A methionine sits on a strand of the target, a TIGR03067 domain-containing protein from a Planctomycetota bacterium, with both its greasy side chain and its backbone open to a partner.

Target sequence: MLLLASLLALAAEPISEAGIKELKALEGDWHLERLDAEGQMTLISPNDPANRPVVAIKGTKWKIANNDKPVVVTLIDPSVTPKLIDLDLPNGDGKPNSREGIYRIEGDRLFICIHVGGGKERPAGFEKAGSEQTVQAVLIRRKD

Starting minibinder, 76 residues: MSEREEAIEELKKYAGLDEPPIGDYDLLTAKLVEVTDDEYVFDAKLERKVDGKKKEEEVRIELPKKENILRIYFKN

A model of the two together, with the target as the first chain:
Amino acid sequence: MLLLASLLALAAEPISEAGIKELKALEGDWHLERLDAEGQMTLISPNDPANRPVVAIKGTKWKIANNDKPVVVTLIDPSVTPKLIDLDLPNGDGKPNSREGIYRIEGDRLFICIHVGGGKERPAGFEKAGSEQTVQAVLIRRKD
Amino acid sequence: MSEREEAIEELKKYAGLDEPPIGDYDLLTAKLVEVTDDEYVFDAKLERKVDGKKKEEEVRIELPKKENILRIYFKN
């Protein structure tokens, strides 16, 4: 009973019909093109796409390269501005590590910005890259 | 080809100056300021839109000679 109630509380905000359609549209393989973390922006060369990390999106489970544990989407809402995405990031102790964020899509690119700093929550917009309070990622859809 | 010209050509491979490979940033200027055994170093300016306004950011760019990555550090 208590475990079931806890699971229901965690899923109290199920992904909307629009969010489900959005996940289906995002499905497929992407390359990590840019990662902004810890005050640094890192671009990964387009001239060596075979060595760019692949992100495989299937539903809420996003598998990054050869990592054993997926990133899990716990919220995605394209009906508001900025569009919302929450990601449960894997960690070493196996406990939930949910991060509140926003995303946008421009052509074949998916931009994600999540809060990682101490204190408070969801970014209000795409802040300057290299902030210590956020991690940003840019994915580009893999062309085969 | 001079070392300066070589460094700029390598930078262009990442900047994709006709498409924003830096996401919402455009590369405005880049000046080669240091060459080491392992990397080219540039002082550069990026530009992005914030709430419809353009804003310039001063950055240090480190371009490793042996890796397929580019590192950018914001100076503020």
């Amino acid at each position: 009973m208590l475990l079931l109630a806890s699971l229901l509380a965690l899923a109290a905000e199920p992904i909307s019909e629009a969010g489900i359609k959005e996940l289906k549209a995002l499905e497929g393989d992407w390359h990590l093109e840019r990662l902004d973390a810890e005050g640094q922006m890192t671009l990964i060369s387009p001239n060596d796409p075979a060595n760019r990390p692949v992100v495989a999106i299937k539903g809420t489970k996003w598998k990054i390269a050869n990592n054993d544990k997926p990133v899990v989407v716990t919220l995605i809402d394209p009906s508001v501005t900025p569009k919302l995405i929450d990601l449960d990031l894997p960690n070493g102790d196996g406990k939930p590590n949910s991060r509140e964020g926003i995303y946008r899509i421009e052509g074949d690119r998916l931009f994600i910005c999540i809060h990682v700093g101490g204190g408070k929550e969801r970014p209000a917009g795409f802040e300057k890259a290299g902030s210590e309070q956020t991690v940003q990622a840019v994915l580009i859809r893999r062309k085969d | 080809m001079s070392e300066r010209e070589e460094a700029i050509e390598e930078l262009k491979k990442y900047a994709g100056l006709d498409e924003p490979p830096i996401g919402d940033y455009d590369l405005l200027t880049a000046k080669l300021v240091e060459v080491t055994d392992d990397e080219y170093v540039f002082d550069a300016k990026l530009e992005r839109k914030v709430d419809g306004k353009k804003k310039e950011e001063e950055v240090r760019i480190e371009l490793p000679k042996k890796e397929n990555i580019l590192r950018i550090y914001f100076k503020n």

All structures here are predicted, and every change in binding is computed from them rather than measured.

At the outset, the binder's fourth strand pairs with that methionine, target Met41, and with target Leu43. A binder loop carrying Asp24 and Tyr25 reaches target Arg104 and Ala129. Each mutant is made from the reference, the best binder so far, and compared with it.

## Positions 72 and 73

Isoleucine 72 to leucine with tyrosine 73 to leucine gives a large predicted loss. In the reference, these strand residues contact target Met41 and Gln40, respectively. The mutant cannot be placed reliably, so the cause is uncertain, though leucine favors strands less than either original residue.

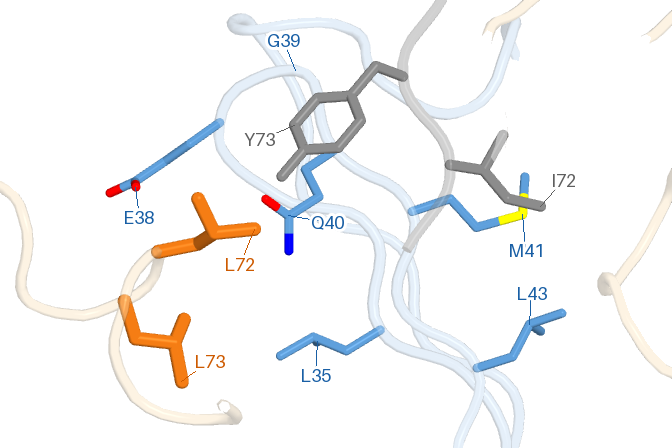
Isoleucine 72 and tyrosine 73 to leucine, overlaid on the reference pose, with old side chains gray, new ones orange and target residues, including Gln40 and Met41, blue. The close-ups each come from a single predicted structure, whose polar contacts are dashed; the discussion ignores those that don't recur across predictions.

## Positions 69, 72 and 74

With isoleucine 69 to alanine, isoleucine 72 to valine and phenylalanine 74 to glutamate, the modelled interaction gets weaker. The first two keep their contacts, but glutamate abandons the ring's seat on target Met41, Ala129 and Gly130. A carboxylate probably suits that nonpolar patch poorly.

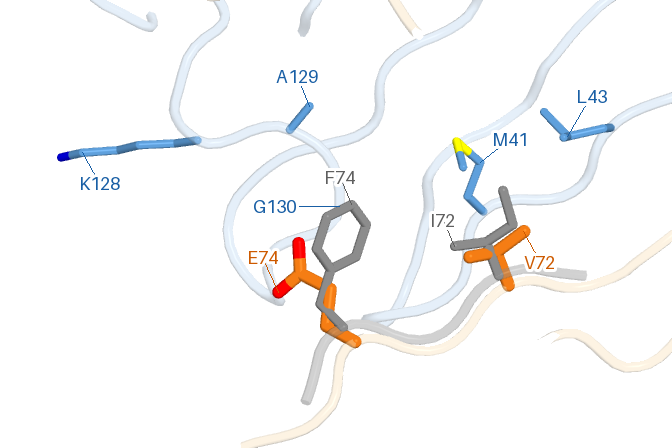
Isoleucine 72 to valine and phenylalanine 74 to glutamate near target Met41 and Ala129.

## Positions 23, 57 and 69

Glycine 23 to isoleucine, glutamate 57 to tyrosine and isoleucine 69 to valine bring a predicted gain and become the reference. Where glycine offered no side chain, Ile23 lies against target Glu33, Arg34, Phe111 and Val138, and it takes over its neighbor's backbone hydrogen bond to that arginine. Tyr57 rests on target Lys128 without the former salt bridge, while position 69 switches from target Ile44 to Thr42. Added burial may help, but no mutation is isolated.

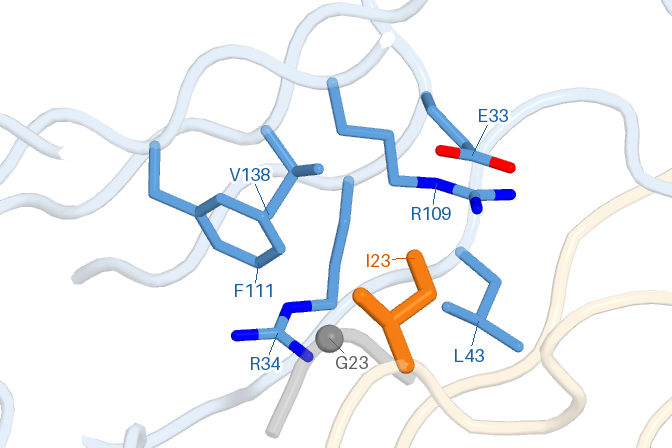
Glycine 23 to isoleucine among target Glu33, Arg34, Phe111 and Val138.

## Positions 20, 22 and 70

Predicted affinity is far lower after proline 20 to lysine, isoleucine 22 to alanine and leucine 70 to glutamate. No dependable pose emerges. The two loop residues had little contact, whereas Leu70 lay against target Leu43, a plausible place for a charge to be costly.

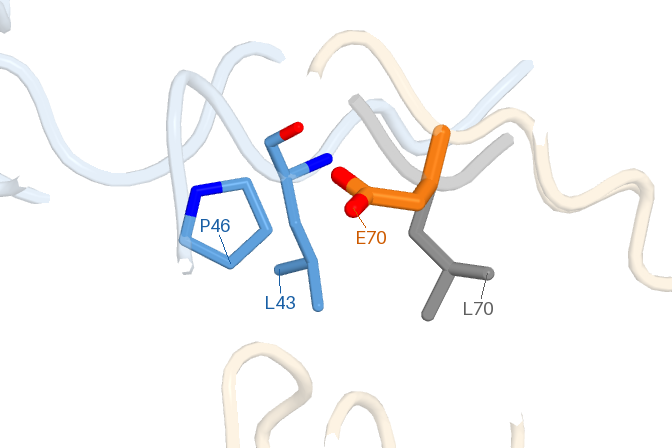
Leucine 70 to glutamate, overlaid on the reference pose, beside target Leu43 and Pro46.

## Positions 25, 68 and 76

Tyrosine 25 to valine, asparagine 68 to glutamine and asparagine 76 to tryptophan make the modelled interaction much weaker. The original loop residues hydrogen-bond to the target: Tyr25 to target Ala129, Asn68 to target Ser45 and Asn47, and Asn76 to target Lys128. The mutant's placement is too uncertain to say which contacts fail.

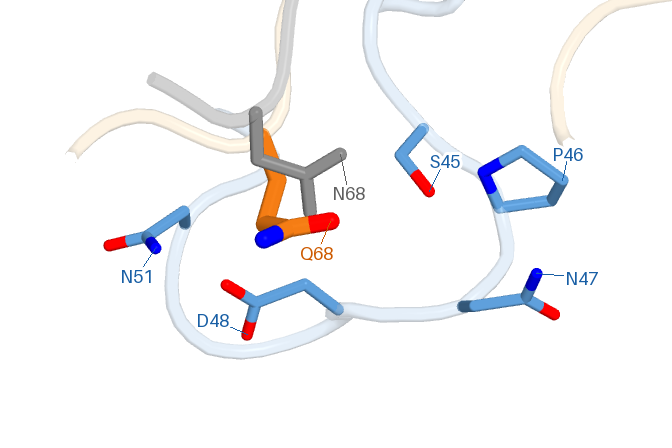
Asparagine 68 to glutamine near target Ser45, Asn47 and Asp48.

## Position 74

Phenylalanine 74 to valine alone produces a predicted loss. The ring spanned target Met41, Lys128, Ala129 and Gly130; valine reaches only the alanine. Nonpolar character is apparently insufficient here without the ring's size or shape.

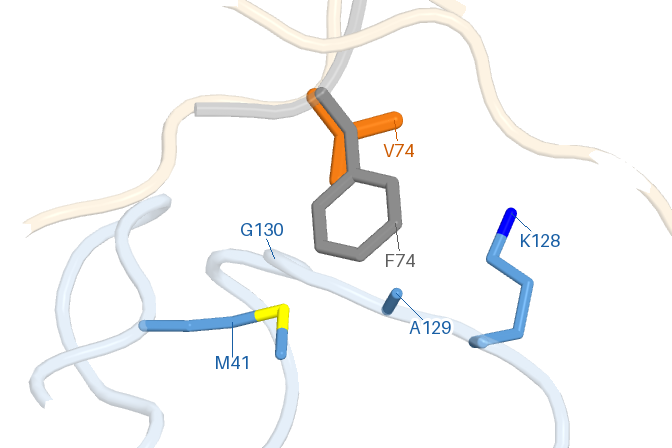
Phenylalanine 74 to valine beside target Met41, Lys128 and Ala129.

## Positions 20 and 24

The mutant with proline 20 to phenylalanine and aspartate 24 to asparagine is predicted to bind far more weakly. Neutral Asn24 gives up the salt bridge to target Arg104 and the packing against target Phe111. Position 20 has no lasting contact either way, although removing proline could loosen the loop.

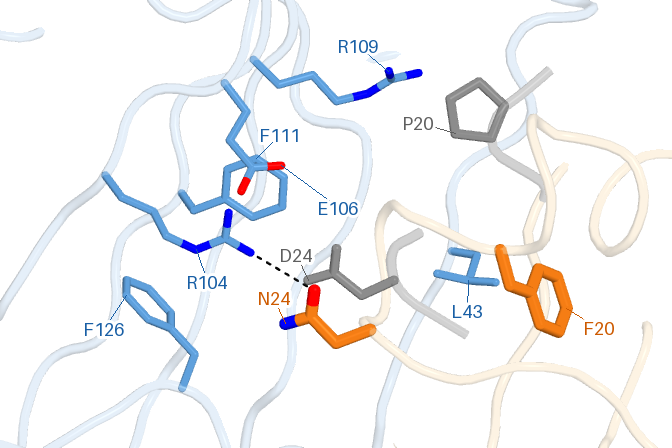
Aspartate 24 to asparagine and proline 20 to phenylalanine, with target Arg104 and Phe111.

## Positions 22, 25 and 70

Isoleucine 22 to tyrosine, tyrosine 25 to aspartate and leucine 70 to valine cause a large predicted loss. The binder shifts, with Tyr22 only grazing target Arg104 and Val70 still paired with target Leu43. Asp25 loses the tyrosine's hold on target Met41 and Ala129, a likely contributor.

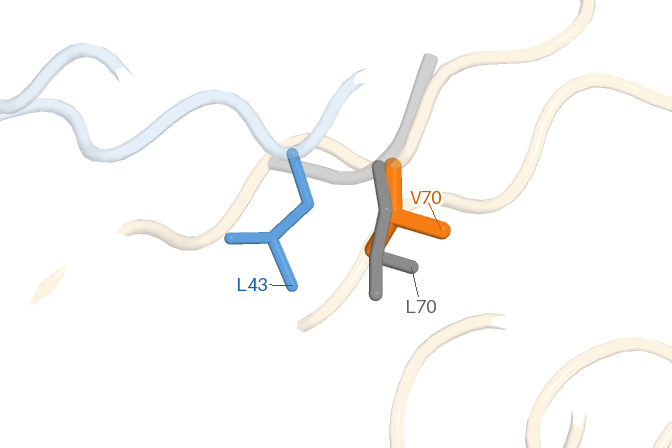
Leucine 70 to valine beside target Leu43.

## Position 23

Isoleucine 23 to threonine leaves predicted affinity about level, so isoleucine stays. Thr23 moves to target Met41 and Leu43, while binder Ile22 picks up target Glu33 and Arg34. The loop seems able to compensate by redistributing its contacts.

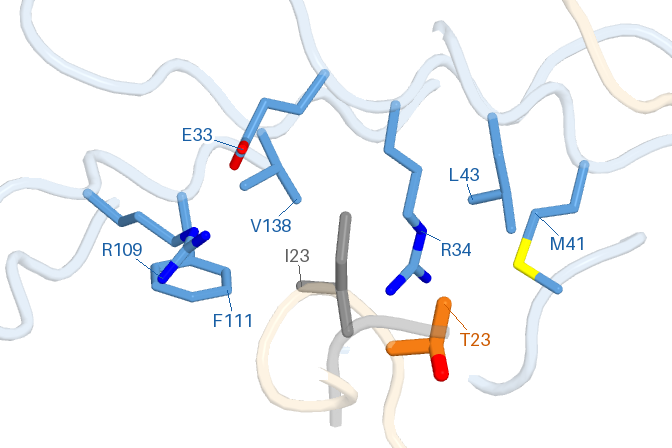
Isoleucine 23 to threonine among target Arg34, Met41, Leu43 and Phe111.

## Positions 13 and 73

With lysine 13 to leucine and tyrosine 73 to lysine, the modelled interaction gets stronger, and both carry forward. Leu13, in the first helix, makes no persistent contact. Lys73 still leans on target Gln40 but lacks tyrosine's hydrogen bond. These contacts do not explain the improvement.

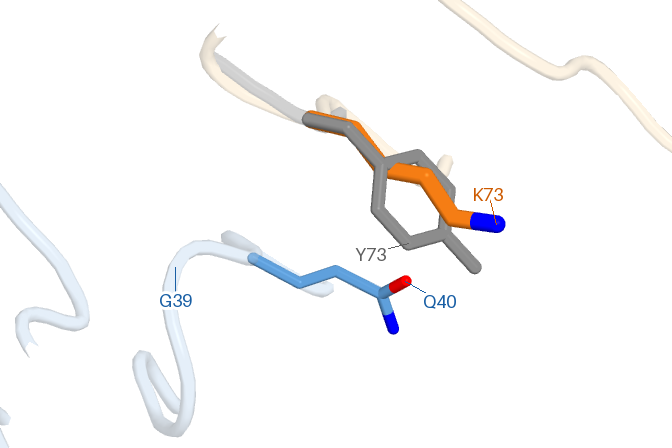
Tyrosine 73 to lysine beside target Gly39 and Gln40.

## Positions 10, 21 and 46

Glutamate 10 to glutamine, proline 21 to glutamate and leucine 46 to aspartate lower predicted affinity sharply. Glu21 gains a salt bridge to target Arg104, but the binder moves and Ile23 loses its hydrogen bond to target Arg34. Positions 10 and 46 lose faint contacts with target Asn47 and Met41. A charge replacing leucine in the second strand might also disturb the fold.

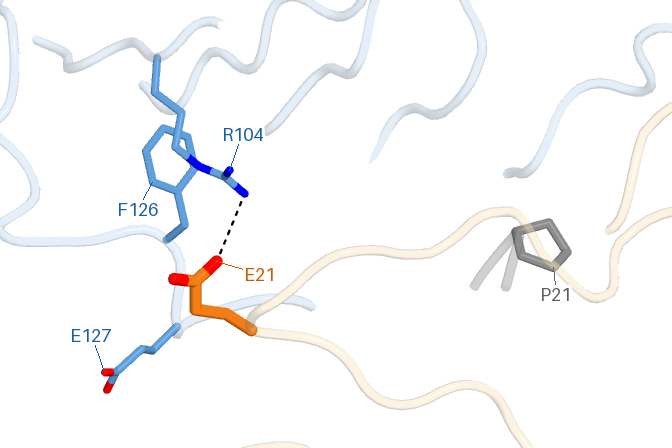
Proline 21 to glutamate near target Arg104, with the old binder overlaid on the new pose.

## Positions 68, 69 and 70

Asparagine 68 to lysine, valine 69 to isoleucine and leucine 70 to isoleucine leave the modelled interaction essentially unchanged and are not kept. Lys68 lets go of target Asn47, and Ile70 adds target Pro46. Backbone pairing with target Ser45 and Leu43 survives, which may explain the tolerance.

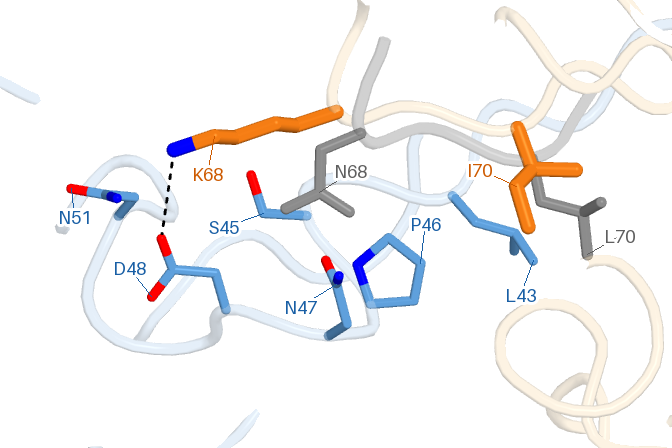
Asparagine 68 to lysine and leucine 70 to isoleucine along target Leu43, Ser45 and Pro46.

## Positions 22, 50 and 70

Combining isoleucine 22 to methionine, valine 50 to tyrosine and leucine 70 to serine gives a steep predicted loss. Positions 22 and 50 had only glancing contacts. Serine would offer target Leu43 little nonpolar surface, but without a trustworthy pose that explanation is conjecture.

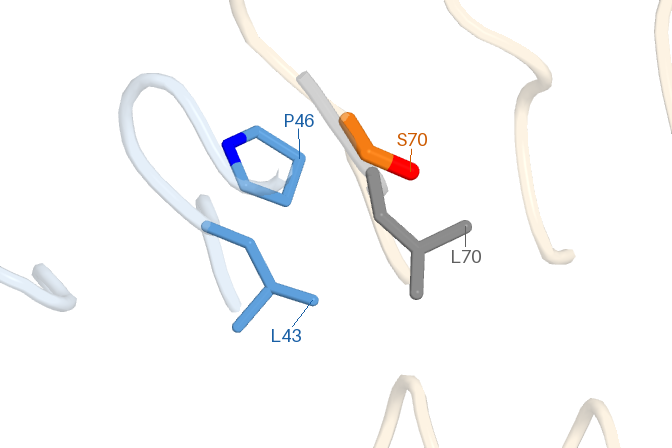
Leucine 70 to serine beside target Leu43 and Pro46.

## Positions 24, 50 and 74

After aspartate 24 to asparagine, valine 50 to leucine and phenylalanine 74 to isoleucine, predicted affinity is lower. The salt bridge to target Arg104 disappears again, and Ile74 merely brushes target Ala129. New packing of Leu50 against target Arg104 and Phe126 may soften the cost.

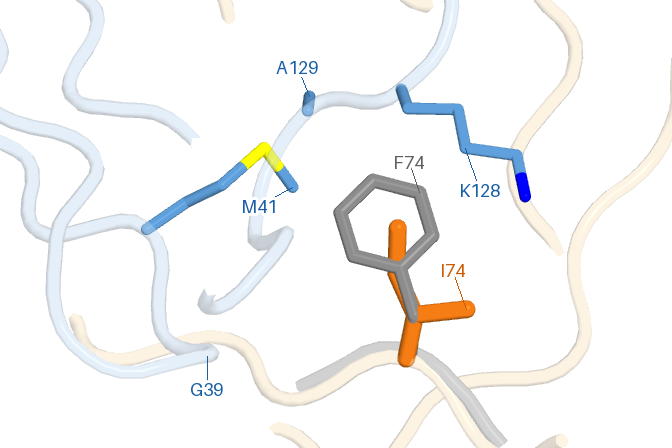
Phenylalanine 74 to isoleucine near target Met41, Lys128 and Ala129.

## Position 21

With proline 21 to serine, the binder is predicted to bind more tightly and becomes the reference. Either residue only skims target Leu43, but binder Asp24 gains a salt bridge to target Arg34, while Ile23 and Tyr25 lose hydrogen bonds. Freeing the backbone from proline's ring perhaps lets the loop settle differently.

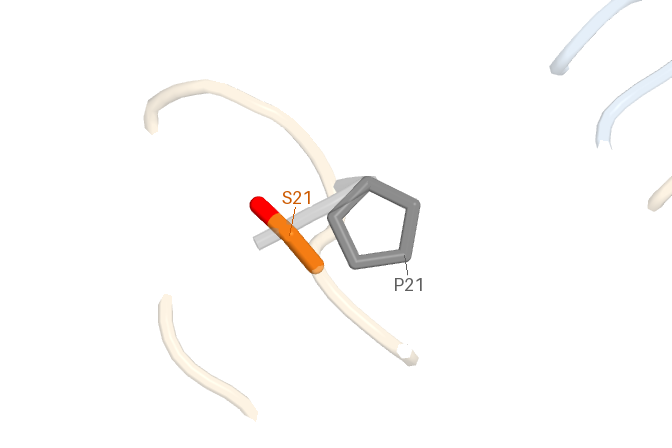
Proline 21 to serine, with no target residue close enough to draw.

## Positions 17, 21 and 63

Leucine 17 to proline, serine 21 to arginine and leucine 63 to isoleucine yield a predicted gain and are kept. None of the new residues holds the target steadily, and position 17 loses target Pro46. The benefit may be indirect: in the helix, Leu13 now meets target Asn47, and Tyr14 adds target Leu43 and Ser45.

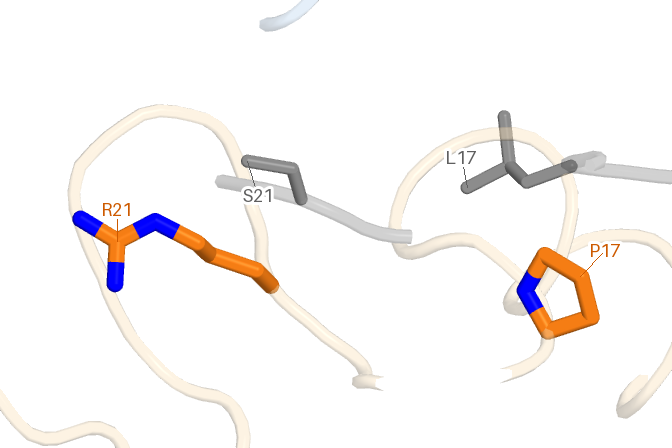
Leucine 17 to proline and serine 21 to arginine, with the old binder overlaid on the new pose and no target residue near enough to draw.

## Positions 14, 22 and 70

Tyrosine 14 to asparagine, isoleucine 22 to leucine and leucine 70 to glutamate greatly weaken the modelled interaction. The pose changes, Asn14 loses the ring's contacts with target Leu43, Ser45 and Pro46, and Leu22 scarcely reaches the target. Glu70 keeps its pairing and packing with target Leu43, so lost helix packing is a plausible cause, though the charge may also contribute.

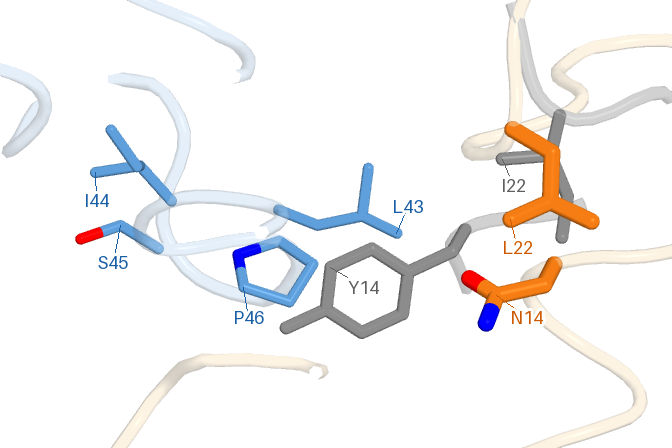
Tyrosine 14 to asparagine and isoleucine 22 to leucine near target Leu43, Ser45 and Pro46.

## Positions 14, 73 and 76

Tyrosine 14 to leucine, lysine 73 to histidine and asparagine 76 to glutamine result in a predicted loss. Leu14 retains only target Pro46, and Gln76 drops the backbone hydrogen bond to target Lys128. His73 adds a hydrogen bond to target Gln40, seemingly too little to compensate.

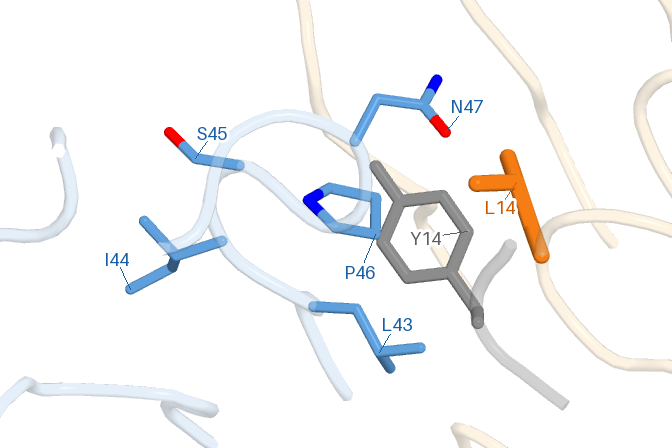
Tyrosine 14 to leucine beside target Leu43, Ser45 and Pro46.

## What the target wants

The best design overall is the reference made by mutating positions 17, 21 and 63: MSEREEAIEELKLYAGPDEPRIIDYDLLTAKLVEVTDDEYVFDAKLERKVDGKKKEYEVRIEIPKKENVLRIKFKN

It differs from the start by Leu13, Pro17, Arg21, Ile23, Tyr57, Ile63, Val69 and Lys73, and its predicted affinity is far higher, with a confidently modelled interface.

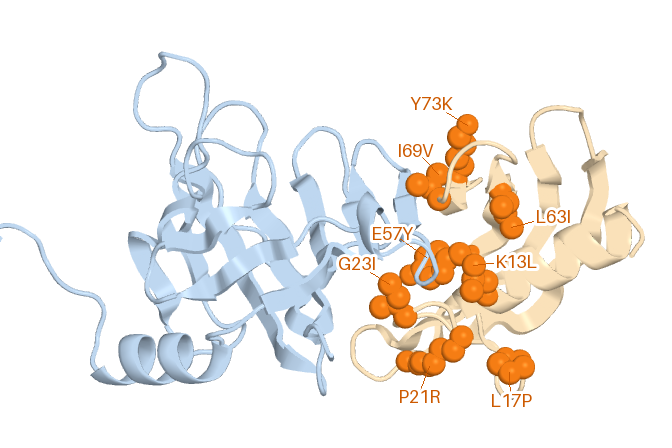
The whole complex, target pale blue and binder pale orange, with side chains that differ from the start as orange spheres.

The predictions favor backbone pairing of binder positions 68, 70 and 72 with target Ser45, Leu43 and Met41, with leucine or isoleucine at 70. They favor phenylalanine at 74 over target Met41 and Ala129 and, on evidence from combined mutations, tyrosines at 14 and 25 covering target Leu43 and Met41, plus aspartate at 24 bridging target Arg34 and Arg104. Binder position 23 accepts isoleucine or threonine, and 21 does better with serine than proline, with arginine also compatible.

They disfavor replacing those rings with smaller side chains, neutralizing Asp24 or making position 70 polar, although among these only the ring at 74 is tested alone.